Client: The target is a DUF3717 domain-containing protein from Burkholderiales: MADITLTELEAAINYWRSVSPAAGDEMKLCREASALSRPYALMIVEHASSVSLTALDDAARSAWEAYQRHRG

The starting nanobody, numbered sequentially along its chain, is: QVQLQESGGGLVQPGGSLRLSCAASGFTDGLAVMSWVRQAPGEGREWVSAIIVGASDRYYADSVKGRFTIARDNVKNTLYLLMDSLKSDDTAVYYCARFTFNSATGELHYIWGQGTQVTVSS

Consultant: The structures and binding effects, however plausible, are computed predictions and not measurements.

Client: Would G30→P/A55→D in the nanobody count as an affinity-maturing change?

Consultant: Yes, it is predicted to mature affinity. In CDR1, G30 only grazes target R17, whereas proline rests against M27 in a target loop. In CDR2, A55 has marginal contact with target L29 and S34, whereas aspartate sits against S34 and hydrogen-bonds to it. Binder L31 also gains target E10, while binder L31 and V33 lose target Y40. Proline may stiffen its loop, and aspartate suits a serine hydroxyl, but neither can be credited alone. This mutant becomes the incumbent, the design to beat.

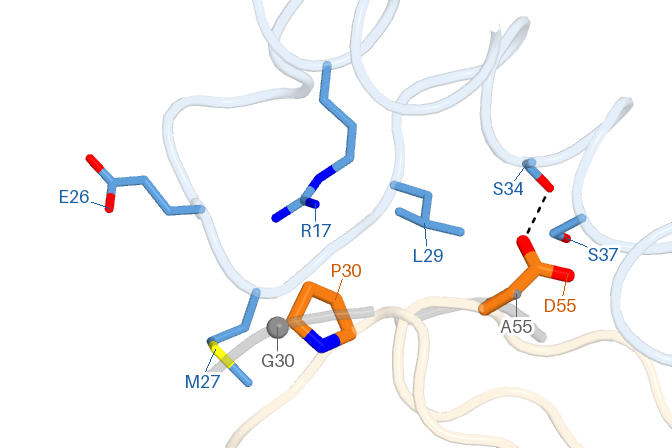
G30→P and A55→D, with old side chains in gray, new ones in orange, and target residues including R17, M27, L29 and S34 in blue. Only one of the repeated predictions is pictured each time, with dashes for its possible hydrogen bonds; only those that persist from model to model count as bonds in the text.

Client: Rate A50→M/D55→L as positive, negative or null for affinity.

Consultant: Negative, by prediction. Both substitutions lie in CDR2. A50 scarcely reaches target V45, while methionine extends across the helical residues A41, L42 and V45. Leucine at 55 lies against target L29 and S34 but gives up the hydrogen bond. Binder W47 also loses target E46, and binder Y59 loses target A41, so the added bulk may displace its neighbours. The incumbent stays.

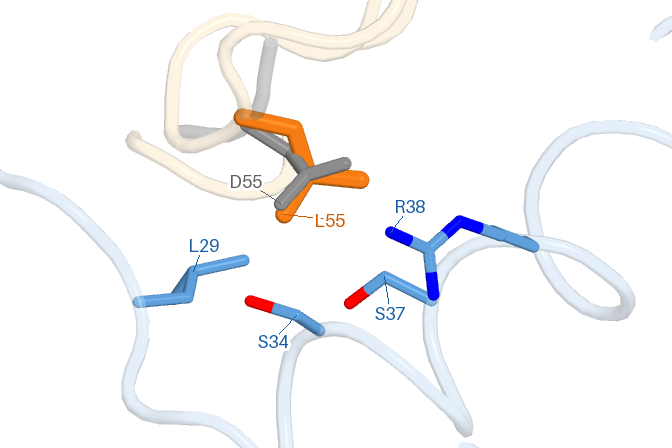
D55→L beside target L29, S34, S37 and R38.

Client: True or false: I52→A/S103→T would outperform the incumbent in binding the target.

Consultant: False, it is expected to underperform by a wide margin. In the incumbent, I52 of CDR2 leans on target S37 and Y40, and S103 of CDR3 hydrogen-bonds to target E10. The mutant cannot be placed reliably on the target, so its contacts are unknown. Alanine removes much of a hydrophobic side chain, and threonine adds a methyl beside the hydroxyl. Either could be responsible, and neither is kept.

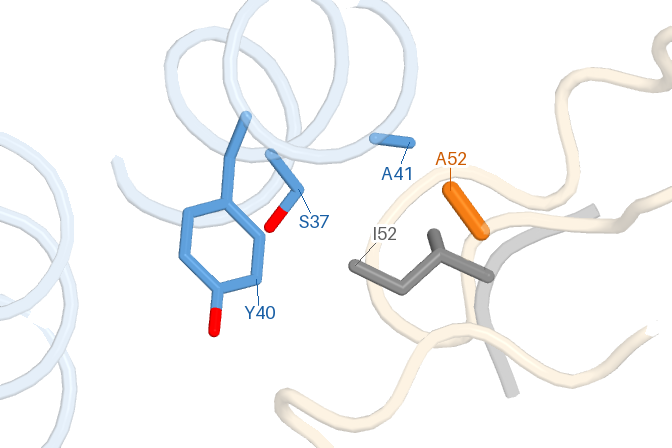
I52→A with target S37, Y40 and A41.

Client: Judge D55→L on its own: does binding drop?

Consultant: Yes, predicted binding drops. Leucine again trades the hydrogen bond to target S34 for contact with L29 and S34, and a new salt bridge between binder D57 and target R38 does not make up the difference. A large hydrophobic side chain seems ill suited to this partly polar spot. The incumbent is unchanged.

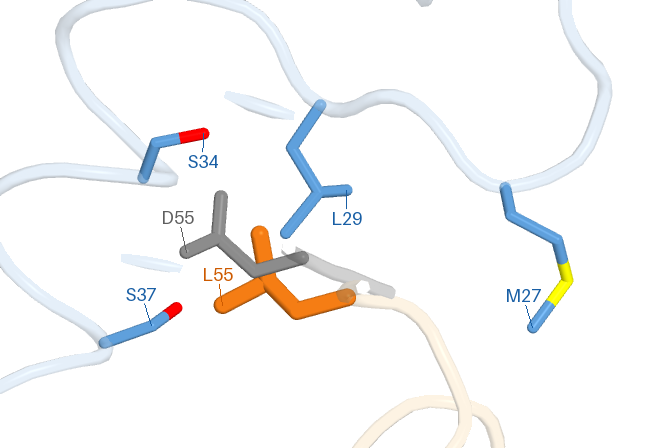
D55→L near target M27, L29, S34 and S37.

Client: Would D55→A/F101→Y/L108→I mature affinity?

Consultant: Yes, computed affinity improves. Position 55 returns to alanine, losing its hydrogen bond and only brushing target L29, S34 and S37. In CDR3, tyrosine keeps the phenylalanine's contacts with target L6 and T7 and adds a hydrogen bond to T7. Isoleucine at 108 meets target I44, as leucine does. The gain cannot be assigned to one substitution, but the bond to S34 is evidently dispensable in this combination. All three enter the incumbent.

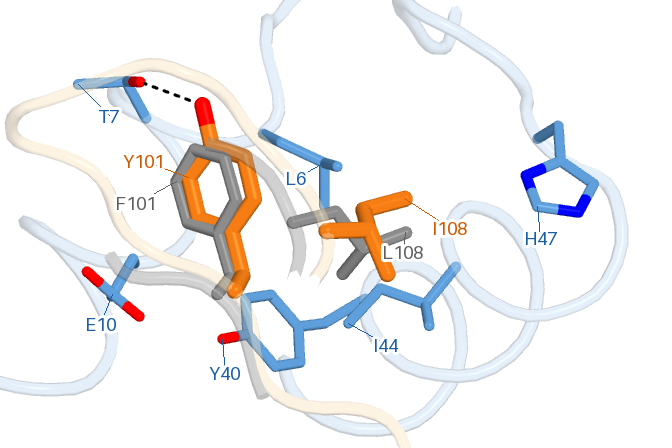
F101→Y and L108→I with target residues including L6, T7, Y40 and I44.

Client: Is D29→I positive, negative or null for affinity?

Consultant: Null, most likely, as modelled. D29 in CDR1 only skims target M27, and isoleucine finds no lasting partner. Binder I52 picks up target A41 without evident benefit. Position 29 appears too peripheral for this swap of charge for hydrophobicity to matter, and the incumbent keeps aspartate.

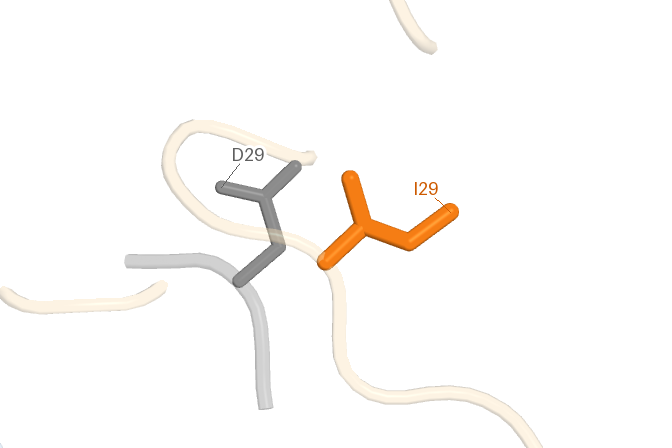
D29→I, with no target residue near enough to be drawn.

Client: True or false: V53→L would bind better than the incumbent.

Consultant: True, it is predicted to outperform it. Valine and leucine at this CDR2 position both make only glancing contact with target M27, so the contacts do not explain the gain. Leucine is carried forward.

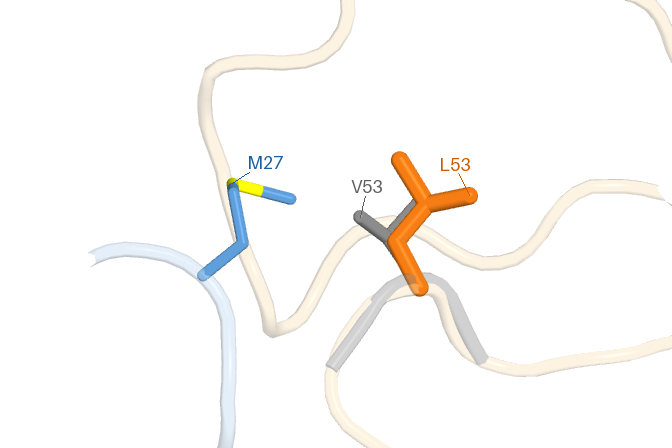
V53→L next to target M27.

Client: Judge Y110→W: does binding fall?

Consultant: Yes, it is expected to fall. Either ring at this CDR3 position lies against H47 in a target loop, but in the mutant binder V33 loses target I44. The larger indole gains no new partner and may disturb the fit nearby. Tyrosine stays.

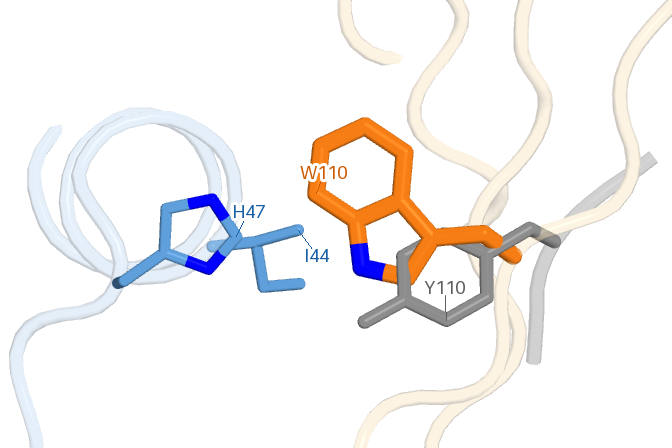
Y110→W beside target I44 and H47.

Client: Would L31→T/G54→S be considered affinity-maturing?

Consultant: No, it erodes predicted affinity severely. In the incumbent, L31 of CDR1 nestles among target E10, I13 and L29, and G54 of CDR2 forms a backbone-to-backbone hydrogen bond with target L29. No dependable bound arrangement emerges for the mutant. Threonine is shorter and more polar than leucine, and serine may resist a backbone shape that glycine allows, but their effects cannot be separated here. Both are dropped.

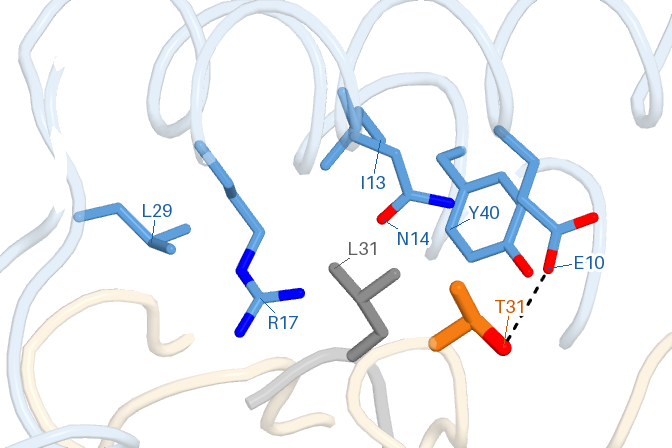
L31→T among target residues including E10, I13, L29 and Y40.

Client: How would you rate Y101→F: positive, negative or null?

Consultant: Null for computed affinity. Removing the hydroxyl costs the hydrogen bond to target T7, but the ring still covers L6 and T7 and now reaches target Y40. This suggests that the hydroxyl adds little, or that the new contact offsets its loss. It also cautions against crediting tyrosine for the earlier triple mutant's gain. The incumbent retains Y101.

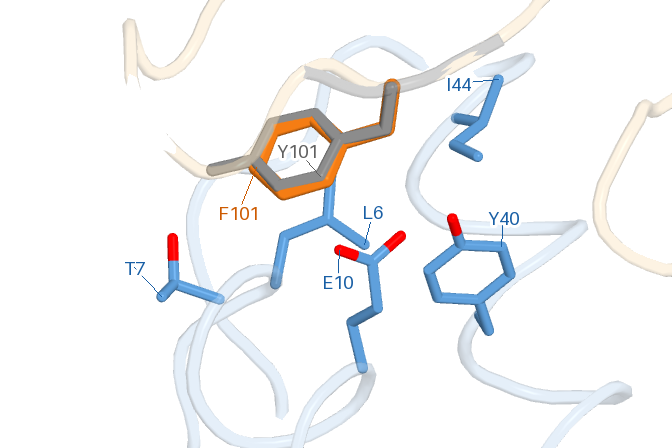
Y101→F with target L6, T7, E10, Y40 and I44.

Client: True or false: L31→F would beat the incumbent.

Consultant: False, it is predicted to underperform. Phenylalanine keeps target I13 but exchanges E10 and L29 for R17 and Y40. Around it, binder D29 gains a salt bridge to target R17, binder P30 reaches target A22, and binder V33 shifts from target A41 to Y40. Binder I52 loses Y40, and binder S103 loses its hydrogen bond to E10. The ring seems too large to fit without rearranging the interface, so leucine remains.

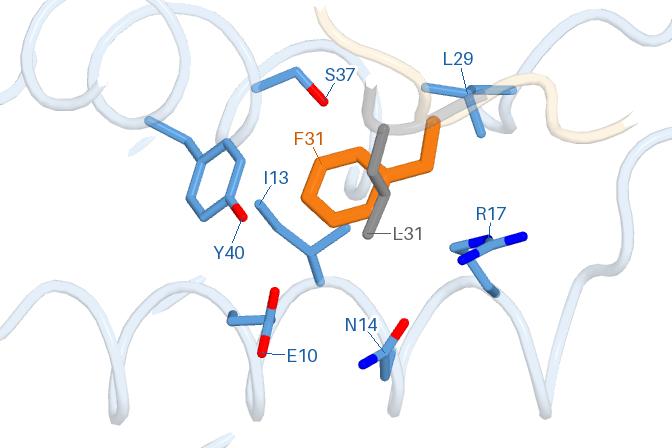
L31→F amid target residues including E10, I13, R17, L29 and Y40.

Client: Judge D57→Y: does binding to the target drop?

Consultant: Yes, modelled binding drops steeply. D57 in CDR2 lies against target R38 and forms a salt bridge with it. Tyrosine spreads over target R38, A41 and L42 but has no charge to pair with the arginine. Binder I52 gains A41, yet binder L31 and S103 lose their contacts with target E10, and binder F99 loses target V45. Broader coverage apparently cannot repay the lost charge pair and these wider shifts. The incumbent stands.

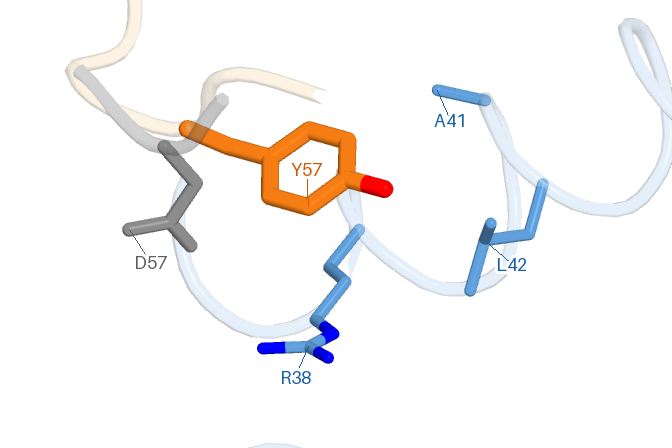
D57→Y beside target R38, A41 and L42.

Client: Would F27→Y/L31→D/F99→Y mature affinity?

Consultant: No, a large loss is predicted. In the incumbent, F27 of CDR1 hardly meets target M27, binder L31 sits against target E10, I13 and L29, and F99 of CDR3 covers target I44 and V45. The mutant's placement is too uncertain to read contacts from. Aspartate at 31 is a plausible culprit, since it would put a negative charge beside a glutamate and two hydrophobic residues, but either tyrosine could contribute. None is kept.

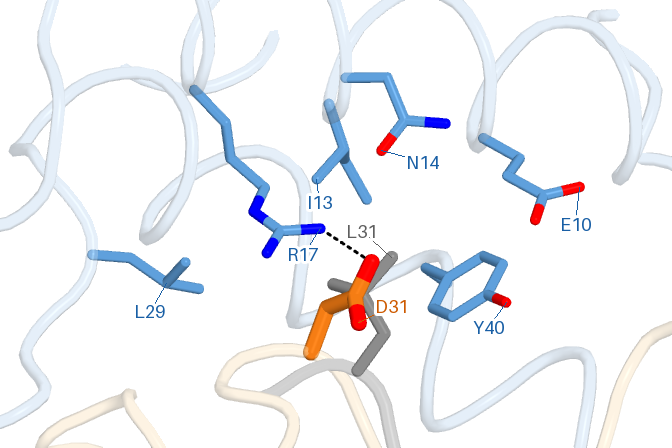
L31→D with target residues including E10, I13, R17 and L29.

Client: Rate F99→I as positive, negative or null.

Consultant: Positive, according to the prediction. Phenylalanine contacts target I44 and V45, while isoleucine keeps only I44. Binder I108 also loses I44, and binder S103 loses its hydrogen bond to target E10. These losses do not explain an improvement, although a smaller hydrophobic side chain might sit more comfortably against the helix. This mutant becomes the incumbent.

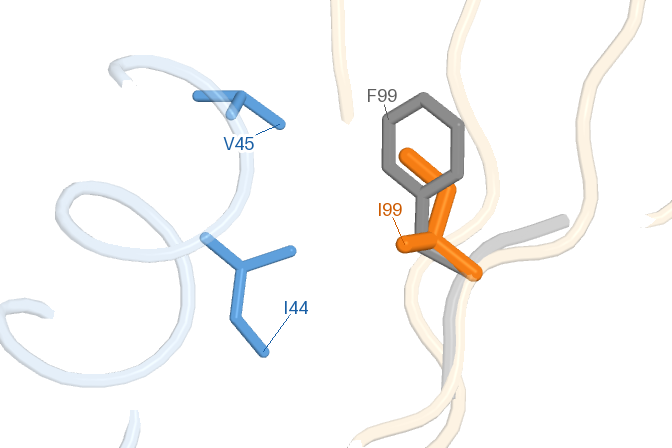
F99→I next to target I44 and V45.

Client: True or false: D29→L/L31→S would outperform the incumbent.

Consultant: False, it is expected to fall far short. Binder D29 has only a fringe contact with target M27, whereas binder L31 engages target E10, I13 and L29. The mutant yields no trustworthy complex. Since isoleucine at 29 makes little difference, the likelier cause is small, polar serine replacing leucine at 31, though that substitution is not isolated. The incumbent holds.

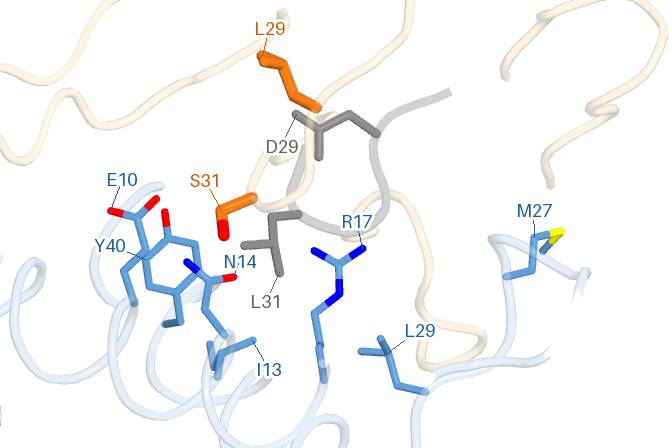
D29→L and L31→S with target residues including E10, I13, M27 and L29.

Client: Judge Y59→D: does binding weaken?

Consultant: Yes, it is predicted to weaken. Y59 in CDR2 spans target R38, A41 and L42. Aspartate keeps R38 and L42 and adds a salt bridge to R38, but loses A41. Binder W47, A55 and Y101 gain target L42, S34 and Y40 respectively, while binder L31 loses target E10. At this position, a broad ring across the helix seems more useful than a charge pair. Tyrosine is retained.

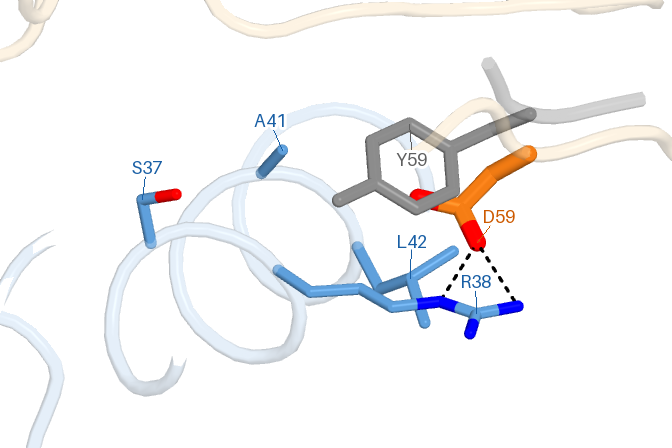
Y59→D near target S37, R38, A41 and L42.

Client: Which design comes out best overall?

Consultant: The one carrying G30→P/V53→L/F99→I/F101→Y/L108→I. It is predicted to bind far better than the start, with a confidently modelled interface. Its sequence is: QVQLQESGGGLVQPGGSLRLSCAASGFTDPLAVMSWVRQAPGEGREWVSAIILGASDRYYADSVKGRFTIARDNVKNTLYLLMDSLKSDDTAVYYCARITYNSATGEIHYIWGQGTQVTVSS

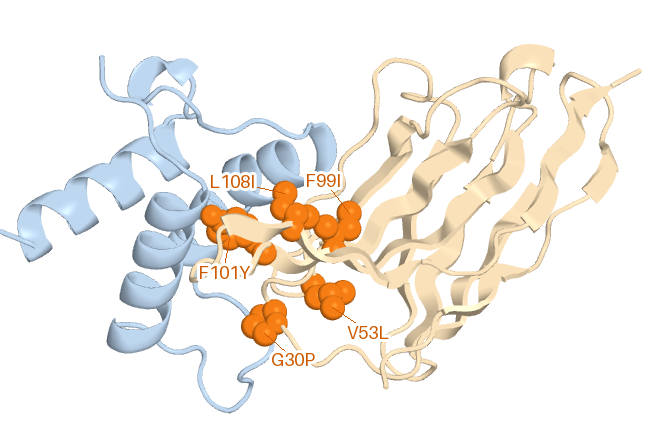
The whole final complex, with the target in pale blue, the binder in pale orange and side chains that differ from the start as orange spheres.

Client: What does this target want from a binder?

Consultant: The predictions favor well-sized hydrophobic side chains along its helices, with a few polar anchors. In CDR1, that means leucine at 31 against target E10, I13 and L29, with binder P30 on the target's M27 and L29. Along the helix from target S37 to E46, binder I52 covers S37 and Y40, binder Y59 covers R38, A41 and L42, binder V33 covers A41 and I44, and framework W47 covers V45 and E46.

In CDR3, they favor isoleucine over phenylalanine at 99, facing target I44, and accept either tyrosine or phenylalanine at 101, facing target L6 and T7. In CDR2, they favor aspartate at 57, which can pair with target R38, and leucine at 53, for reasons the contacts leave open. Binder G54 supplies a backbone hydrogen bond to target L29, though no mutant tests it alone.

They disfavor extra bulk at binder 31 and 110, leucine at 55, tyrosine at 57 and aspartate at 59. Every mutant with a polar residue at 31 fares far worse, as does the one that trims I52, although each carries other substitutions too. More contacts alone are a poor guide to better predicted binding on this surface.